Client: The target is a DUF3861 family protein from Flavobacteriaceae.

Target sequence: MLKRNNTYRLSLESLSLKDELAQSSTIKLAFENHDDIFIIIESLKEKNPFGDKNQAVEFAIGIKLFTEVMIRNRKHPLFEDFFSRGPDLYEKN

Starting binder: SEEEEEETERLAEIALRLVEYYSEKGRSPAVTAMFALAAITRAPDPEKAYRRVSSRLKDEKIKEALKALFAYYESAGPDSDFGRVLRMMAEGQ

In silico complex, binder last:
């Protein structure tokens, strides 16, 4: 496999809204990612950590998108505590 | 190897100490489990480290969060974006 990144399109379409007068919307997001997201999705559906395969798909996509934003924004106050120096427990005595 | 088993045990112990540390600081089960997972996945045998940590965890909420996150890690693999976040967390960067 010689490609550097996979390319994807994520689409979200509103089907029915609580506000009956609200107009439907569609968002399409094209992006590249190193990971094969469909392999992750299928593996996670098989492991089925929440007892619902639809939730495995939601979790797979959710973690992927969250992680990508997190990596690109490590210094943002929302994420910086994950990357700041913690207790000195990894050092060997 | 024997060296790899010793390192796996050491990192499982570090993960358990991280659970104590972040729990005492009042962090959520999800955040606490993420830091434990960062240590677990540094082990030469992450699955063995995970099983050791999971069997010794007393807090069921942390145990369940860790279970779901480890399932994601197994699905995505160590070279994924999620794997990179875990390494960055362990390194404090």

Consultant: All structures and binding effects here are computed, and only experiments could confirm them.

Client: Does binding get worse or better with the binder swaps A76W and R84V?

Consultant: Worse, the predictions suggest. In helix 4, A76 touches target I40, while tryptophan also reaches target N33, I37, A60 and K64. V84 settles against target I71. However, binder D81 loses its hydrogen bonds to target N33 and D35, so the large ring may crowd that polar site.

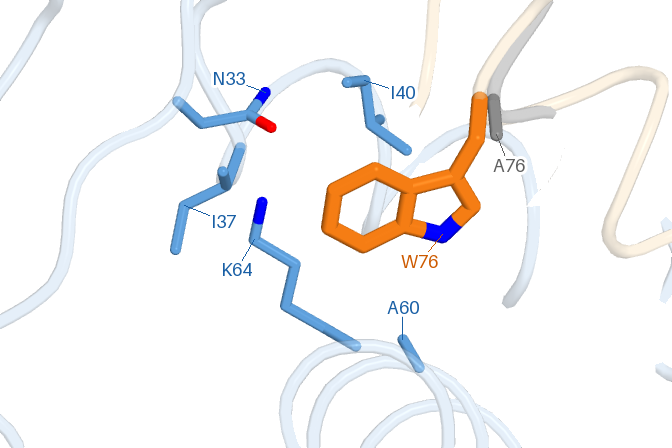
A76W beside target N33, I40 and K64, with the old side chain gray, the new orange and target residues blue. Each close-up shows one of several predicted models, with close polar atoms joined by dashes; the discussion ignores those that don't recur across predictions.

Client: Do R42V, M89L and Q93V disrupt association?

Consultant: Yes, predicted association suffers. Originally, R42 lies against target Y90, M89 meets target F82 and F83, and Q93 hydrogen-bonds to target F83, backbone to backbone. This candidate cannot be placed reliably, leaving the cause unclear.

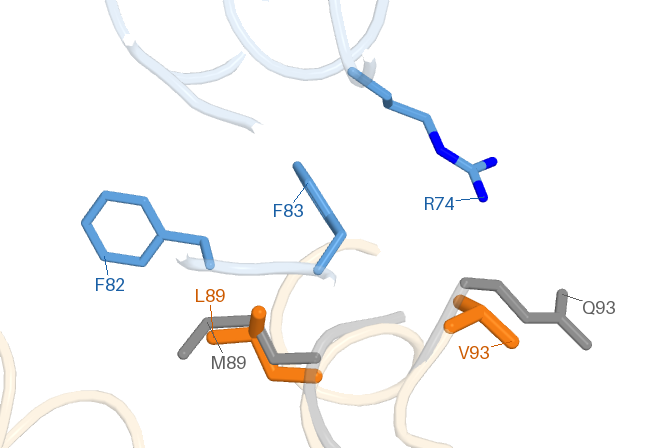
M89L and Q93V with target R74, F82 and F83.

Client: Does the candidate with T41A and K67H bind more tightly than the start?

Consultant: Yes, it is predicted to, and it becomes the working design. K67 had no stable partner, whereas histidine rests against target P49, plausibly ring against ring. Position 41 makes no lasting contact either way. Binder D79 and R84 also gain contacts with target H34 and I71, respectively, and neither swap alone can be credited.

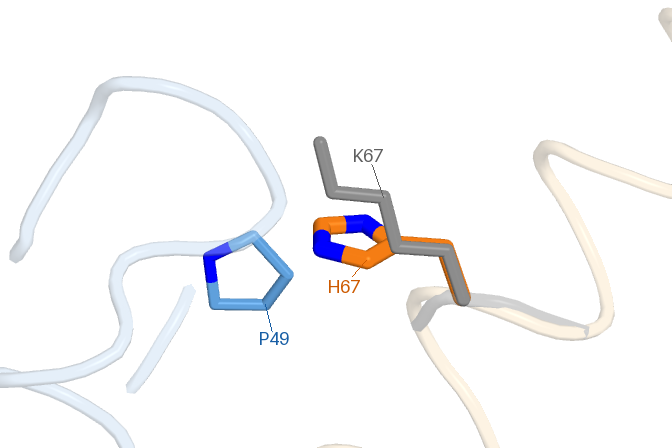
K67H with target P49.

Client: Does the binder bind better with R17I and Y72S?

Consultant: No, predicted binding is far worse, with no dependable bound structure. R17 touched target L89, and Y72 covered the hydrophobic target patch of I40, F59, A60 and I63. Serine is probably too small and polar to replace that ring.

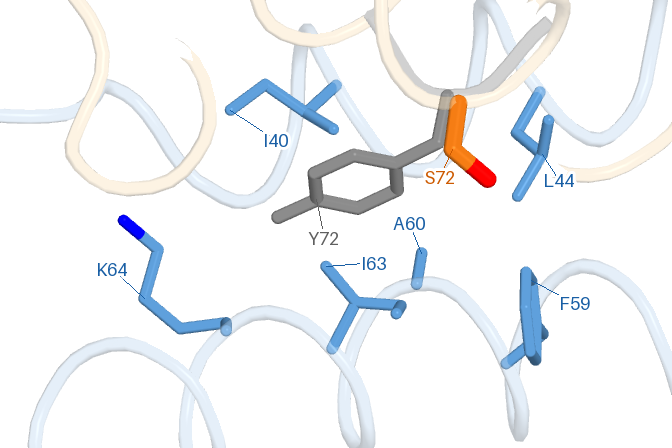
Y72S with target I40, F59, A60 and I63.

Client: Is binding worse or better with R42L and D79S?

Consultant: Far worse, by prediction. R42 leaned on target Y90, and D79 made a backbone hydrogen bond to target H34. The new arrangement is uncertain, but both valine and leucine at 42 accompany setbacks, hinting that arginine's long, flat-tipped side chain suits that aromatic neighbor.

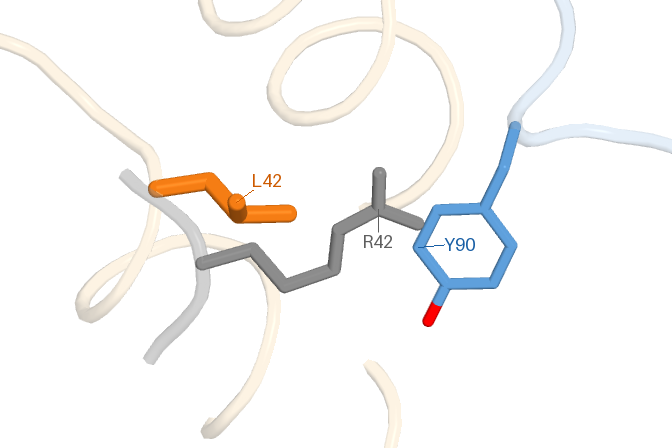
R42L laid onto the earlier design's pose, beside target Y90.

Client: Do F35K, A68P and M89I disrupt association?

Consultant: No, modelled association improves, and all three join the working design. Like phenylalanine, K35 lies against target F82, but its amine also hydrogen-bonds to the backbone of target D81, F82 and S84, which phenylalanine's ring cannot do. P68 keeps target F50 and F59 and adds P49, while I89 retains target F82 and F83. The new bonds may explain the gain, though no swap is isolated.

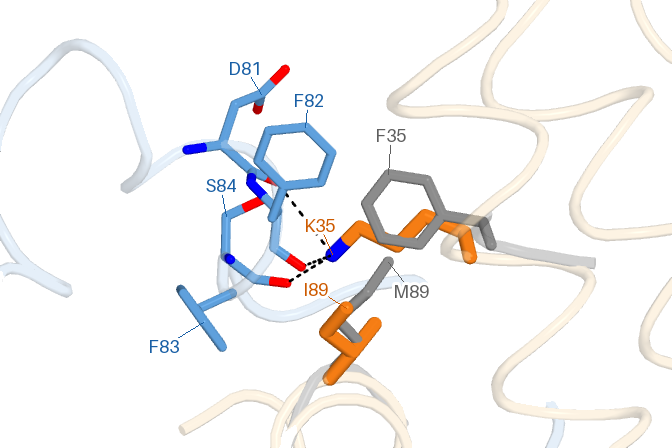
F35K and M89I with target D81, F82, F83 and S84.

Client: Do A30P, Y72R and A90R give tighter binding than the working design?

Consultant: No, computed binding is far weaker, and no convincing placement emerges. A30 only grazed target F82, but Y72 covered target I40, A60 and I63, and A90 sat against target Y90. Long, charged arginines probably fit poorly in those largely nonpolar sites.

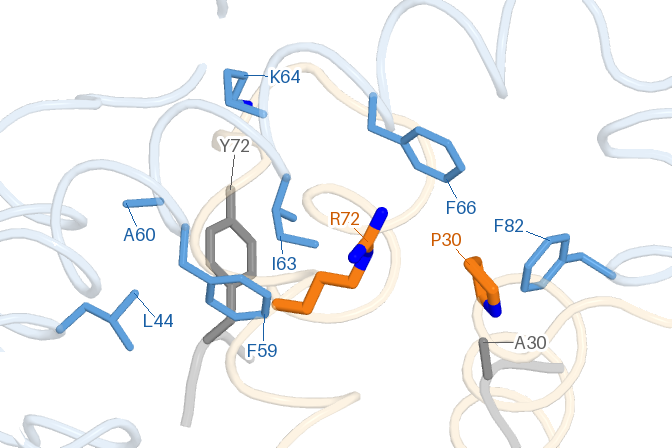
Y72R and A30P laid onto the earlier design's pose, with target A60, I63 and F82.

Client: Is binding better with R27K and S54A?

Consultant: Yes, predicted binding is better, and both swaps are kept. Lysine preserves the loop's salt bridge to target D81 with less packing, and binder V31 now touches that aspartate. Position 54 has no steady partner before or after, so the contacts explain little of the gain.

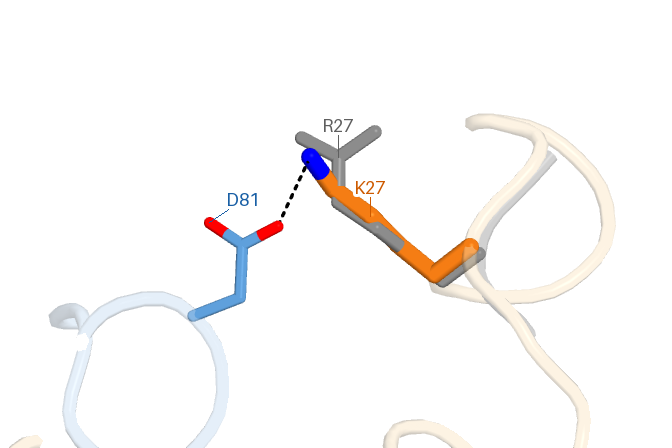
R27K with target D81.

Client: Do R10Y, A30L and A90V make binding worse or better?

Consultant: Worse, according to the predictions. R10 hydrogen-bonded to the backbone of target Y90; tyrosine bonds to that of target L89 instead. L30 gains packing against target F82, and V90 still meets target Y90, but binder A39 loses its backbone hydrogen bond there. A looser hold on that loop may outweigh the added packing.

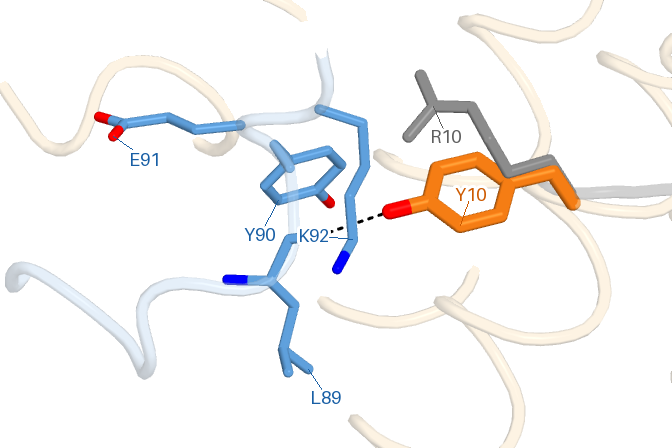
R10Y with target L89, Y90, E91 and K92.

Client: Do V31I, S75Y and G92D disrupt association?

Consultant: Yes, severely, as modelled. S75 hydrogen-bonded to target S43 and the backbone of target L44. Tyrosine merely touches S43, suggesting it is too bulky to place its hydroxyl there. I31 keeps valine's partners, and position 92 stays peripheral.

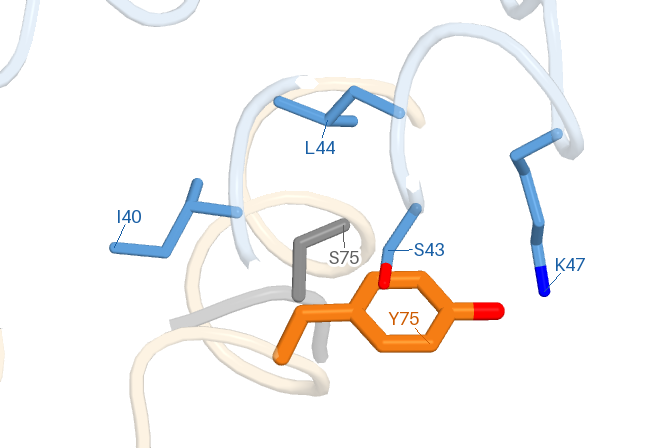
S75Y with target I40, S43, L44 and K47.

Client: Does the candidate with H67T, A71Y and D79K bind more tightly?

Consultant: Yes, it is expected to, and it becomes the working design. Y71 meets target K47 and P49 as alanine did, perhaps covering them more fully with its ring. T67 gives up target P49, and K79 has no stable partner. Binder Y72 gains target L44 and binder R84 regains target I71, although binder E74 loses its salt bridge to target K47.

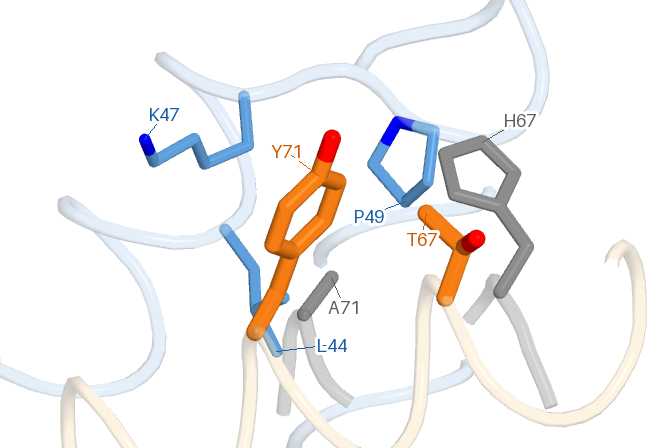
A71Y and H67T with target L44, K47 and P49.

Client: Does it bind better with Y71L and D81N?

Consultant: No, far worse in the predictions. Leucine keeps tyrosine's partners. Neutral N81 escapes the like charges of target D35 and E68, and even hydrogen-bonds to E68, but forfeits the salt bridge to target K64 and the hydrogen bond to target N33. Those links may matter more than the repulsion.

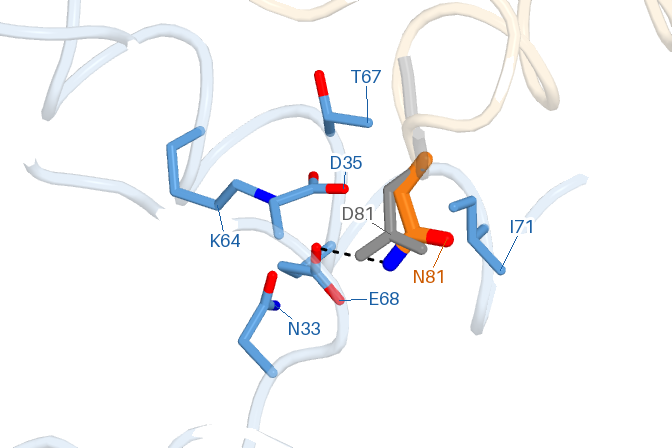
D81N with target N33, D35, K64 and E68.

Client: Is binding worse or better with S80T, D81E and A90D?

Consultant: Far worse, as computed. T80 gains contact with target D35. E81 keeps aspartate's polar links but shifts its packing from target I71 to E68. D90 hydrogen-bonds to target Y90, while binder A39 loses its bond there and binder E7 its salt bridge to target K92. Extra length at 81 or charge at 90 could be responsible.

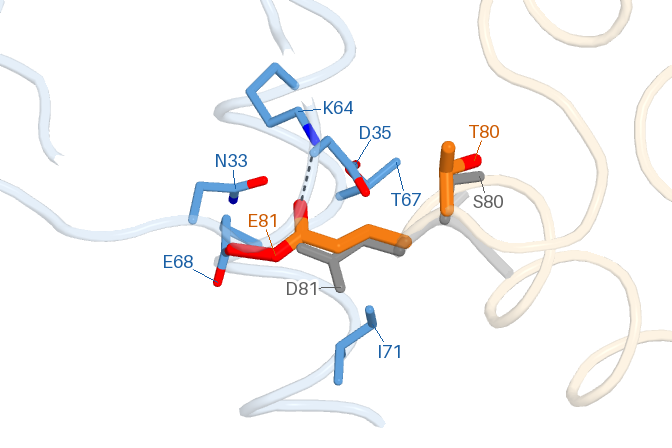
D81E and S80T with target N33, D35, K64, E68 and I71.

Client: Do K35E, A38E and Y72H disrupt association?

Consultant: Yes, predicted association falls sharply, with no trustworthy structure to inspect. Glutamate cannot donate K35's hydrogen bonds to the backbone of target F82 and S84, and histidine offers the hydrophobic patch a smaller, more polar ring. A38 only brushed target Y90. Any of the three could contribute.

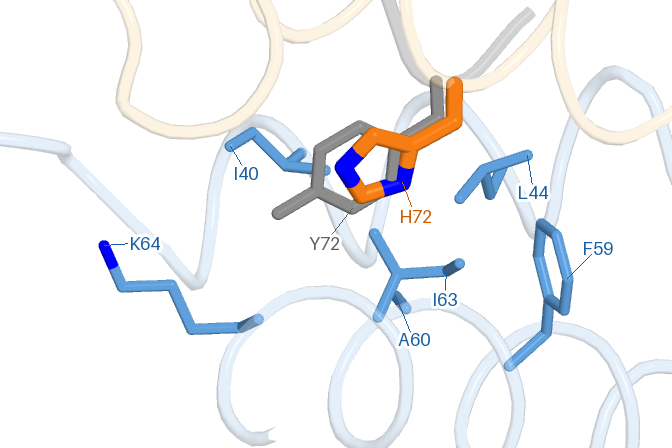
Y72H with target I40, L44, A60 and I63.

Client: Do Y71F and S80P tighten binding?

Consultant: No, it is predicted to be far weaker. F71 retains target K47 and P49. S80 skimmed target D35, whereas P80 contacts target H34, and neighboring binder D81 loses its backbone bond to target D35 and its contact with target I71. Proline may distort the entry to helix 5.

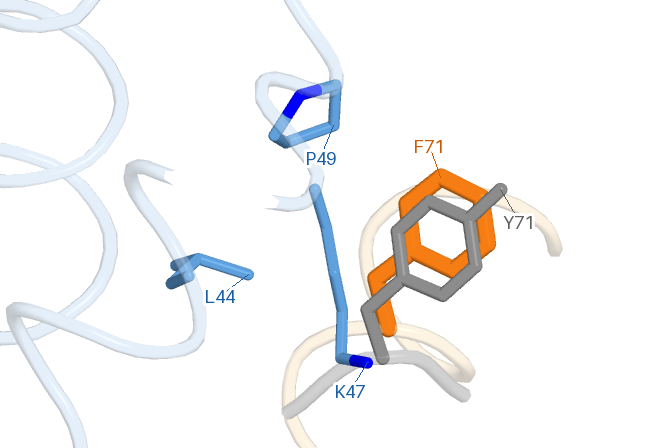
Y71F with target L44, K47 and P49.

Client: Is binding better with K35V and Y71F?

Consultant: No, modelled binding is worse. F71 again keeps its partners, but short, nonpolar V35 hardly reaches target F82 and loses lysine's hydrogen bonds to the target backbone. That is a plausible cause, though the missing hydroxyl at 71 may also count.

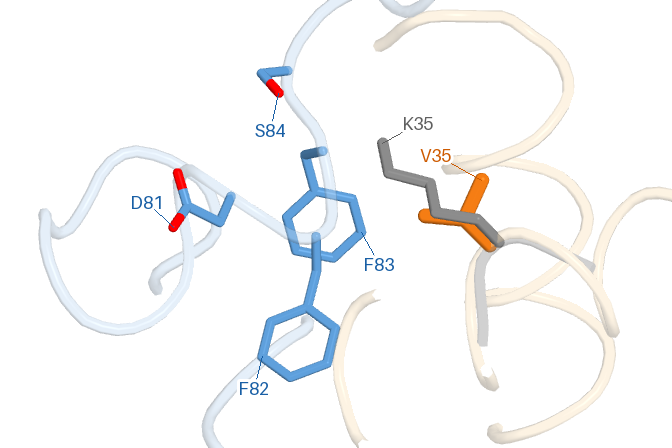
K35V with target D81, F82, F83 and S84.

Client: Which design comes out best overall?

Consultant: The working design with R27K, F35K, T41A, S54A, K67T, A68P, A71Y, D79K and M89I. It is predicted to bind far better than the start, with a confidently modelled interface.

Final sequence: SEEEEEETERLAEIALRLVEYYSEKGKSPAVTAMKALAAIARAPDPEKAYRRVASRLKDEKIKEALTPLFYYYESAGPKSDFGRVLRMIAEGQ

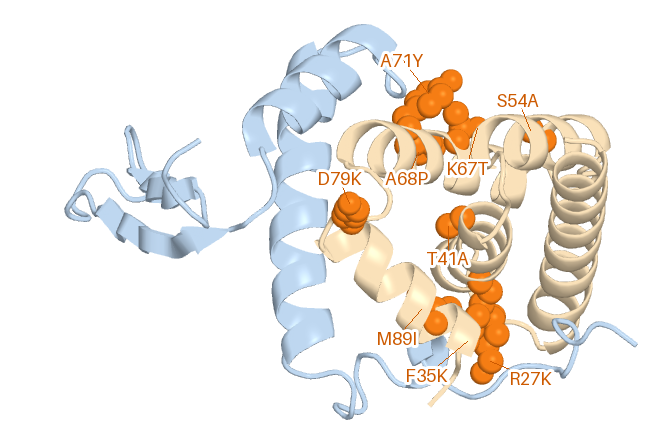
The final complex, with the target pale blue, the binder pale orange and side chains that differ from the start as orange spheres.

Client: What does this target want from a binder?

Consultant: Because swaps come in groups, each preference is an inference. In helix 4, the predictions favor tyrosine at 72 against target I40, L44, A60 and I63, tyrosine at 71 and proline at 68 near target P49, and small residues at 75 and 76. They favor aspartate at 81 for target N33 and K64, lysine at 27 for target D81, and lysine at 35 for the target backbone around F82. Isoleucine at 89 suits target F82 and F83, while arginines at 10 and 42 and alanine at 90 suit target Y90.

They argue against small or more polar replacements at 72, bulk at 75 or 76, proline at 80, charge at 90, and even conservative changes at 81. Extra packing seems a poor trade when it costs existing hydrogen bonds.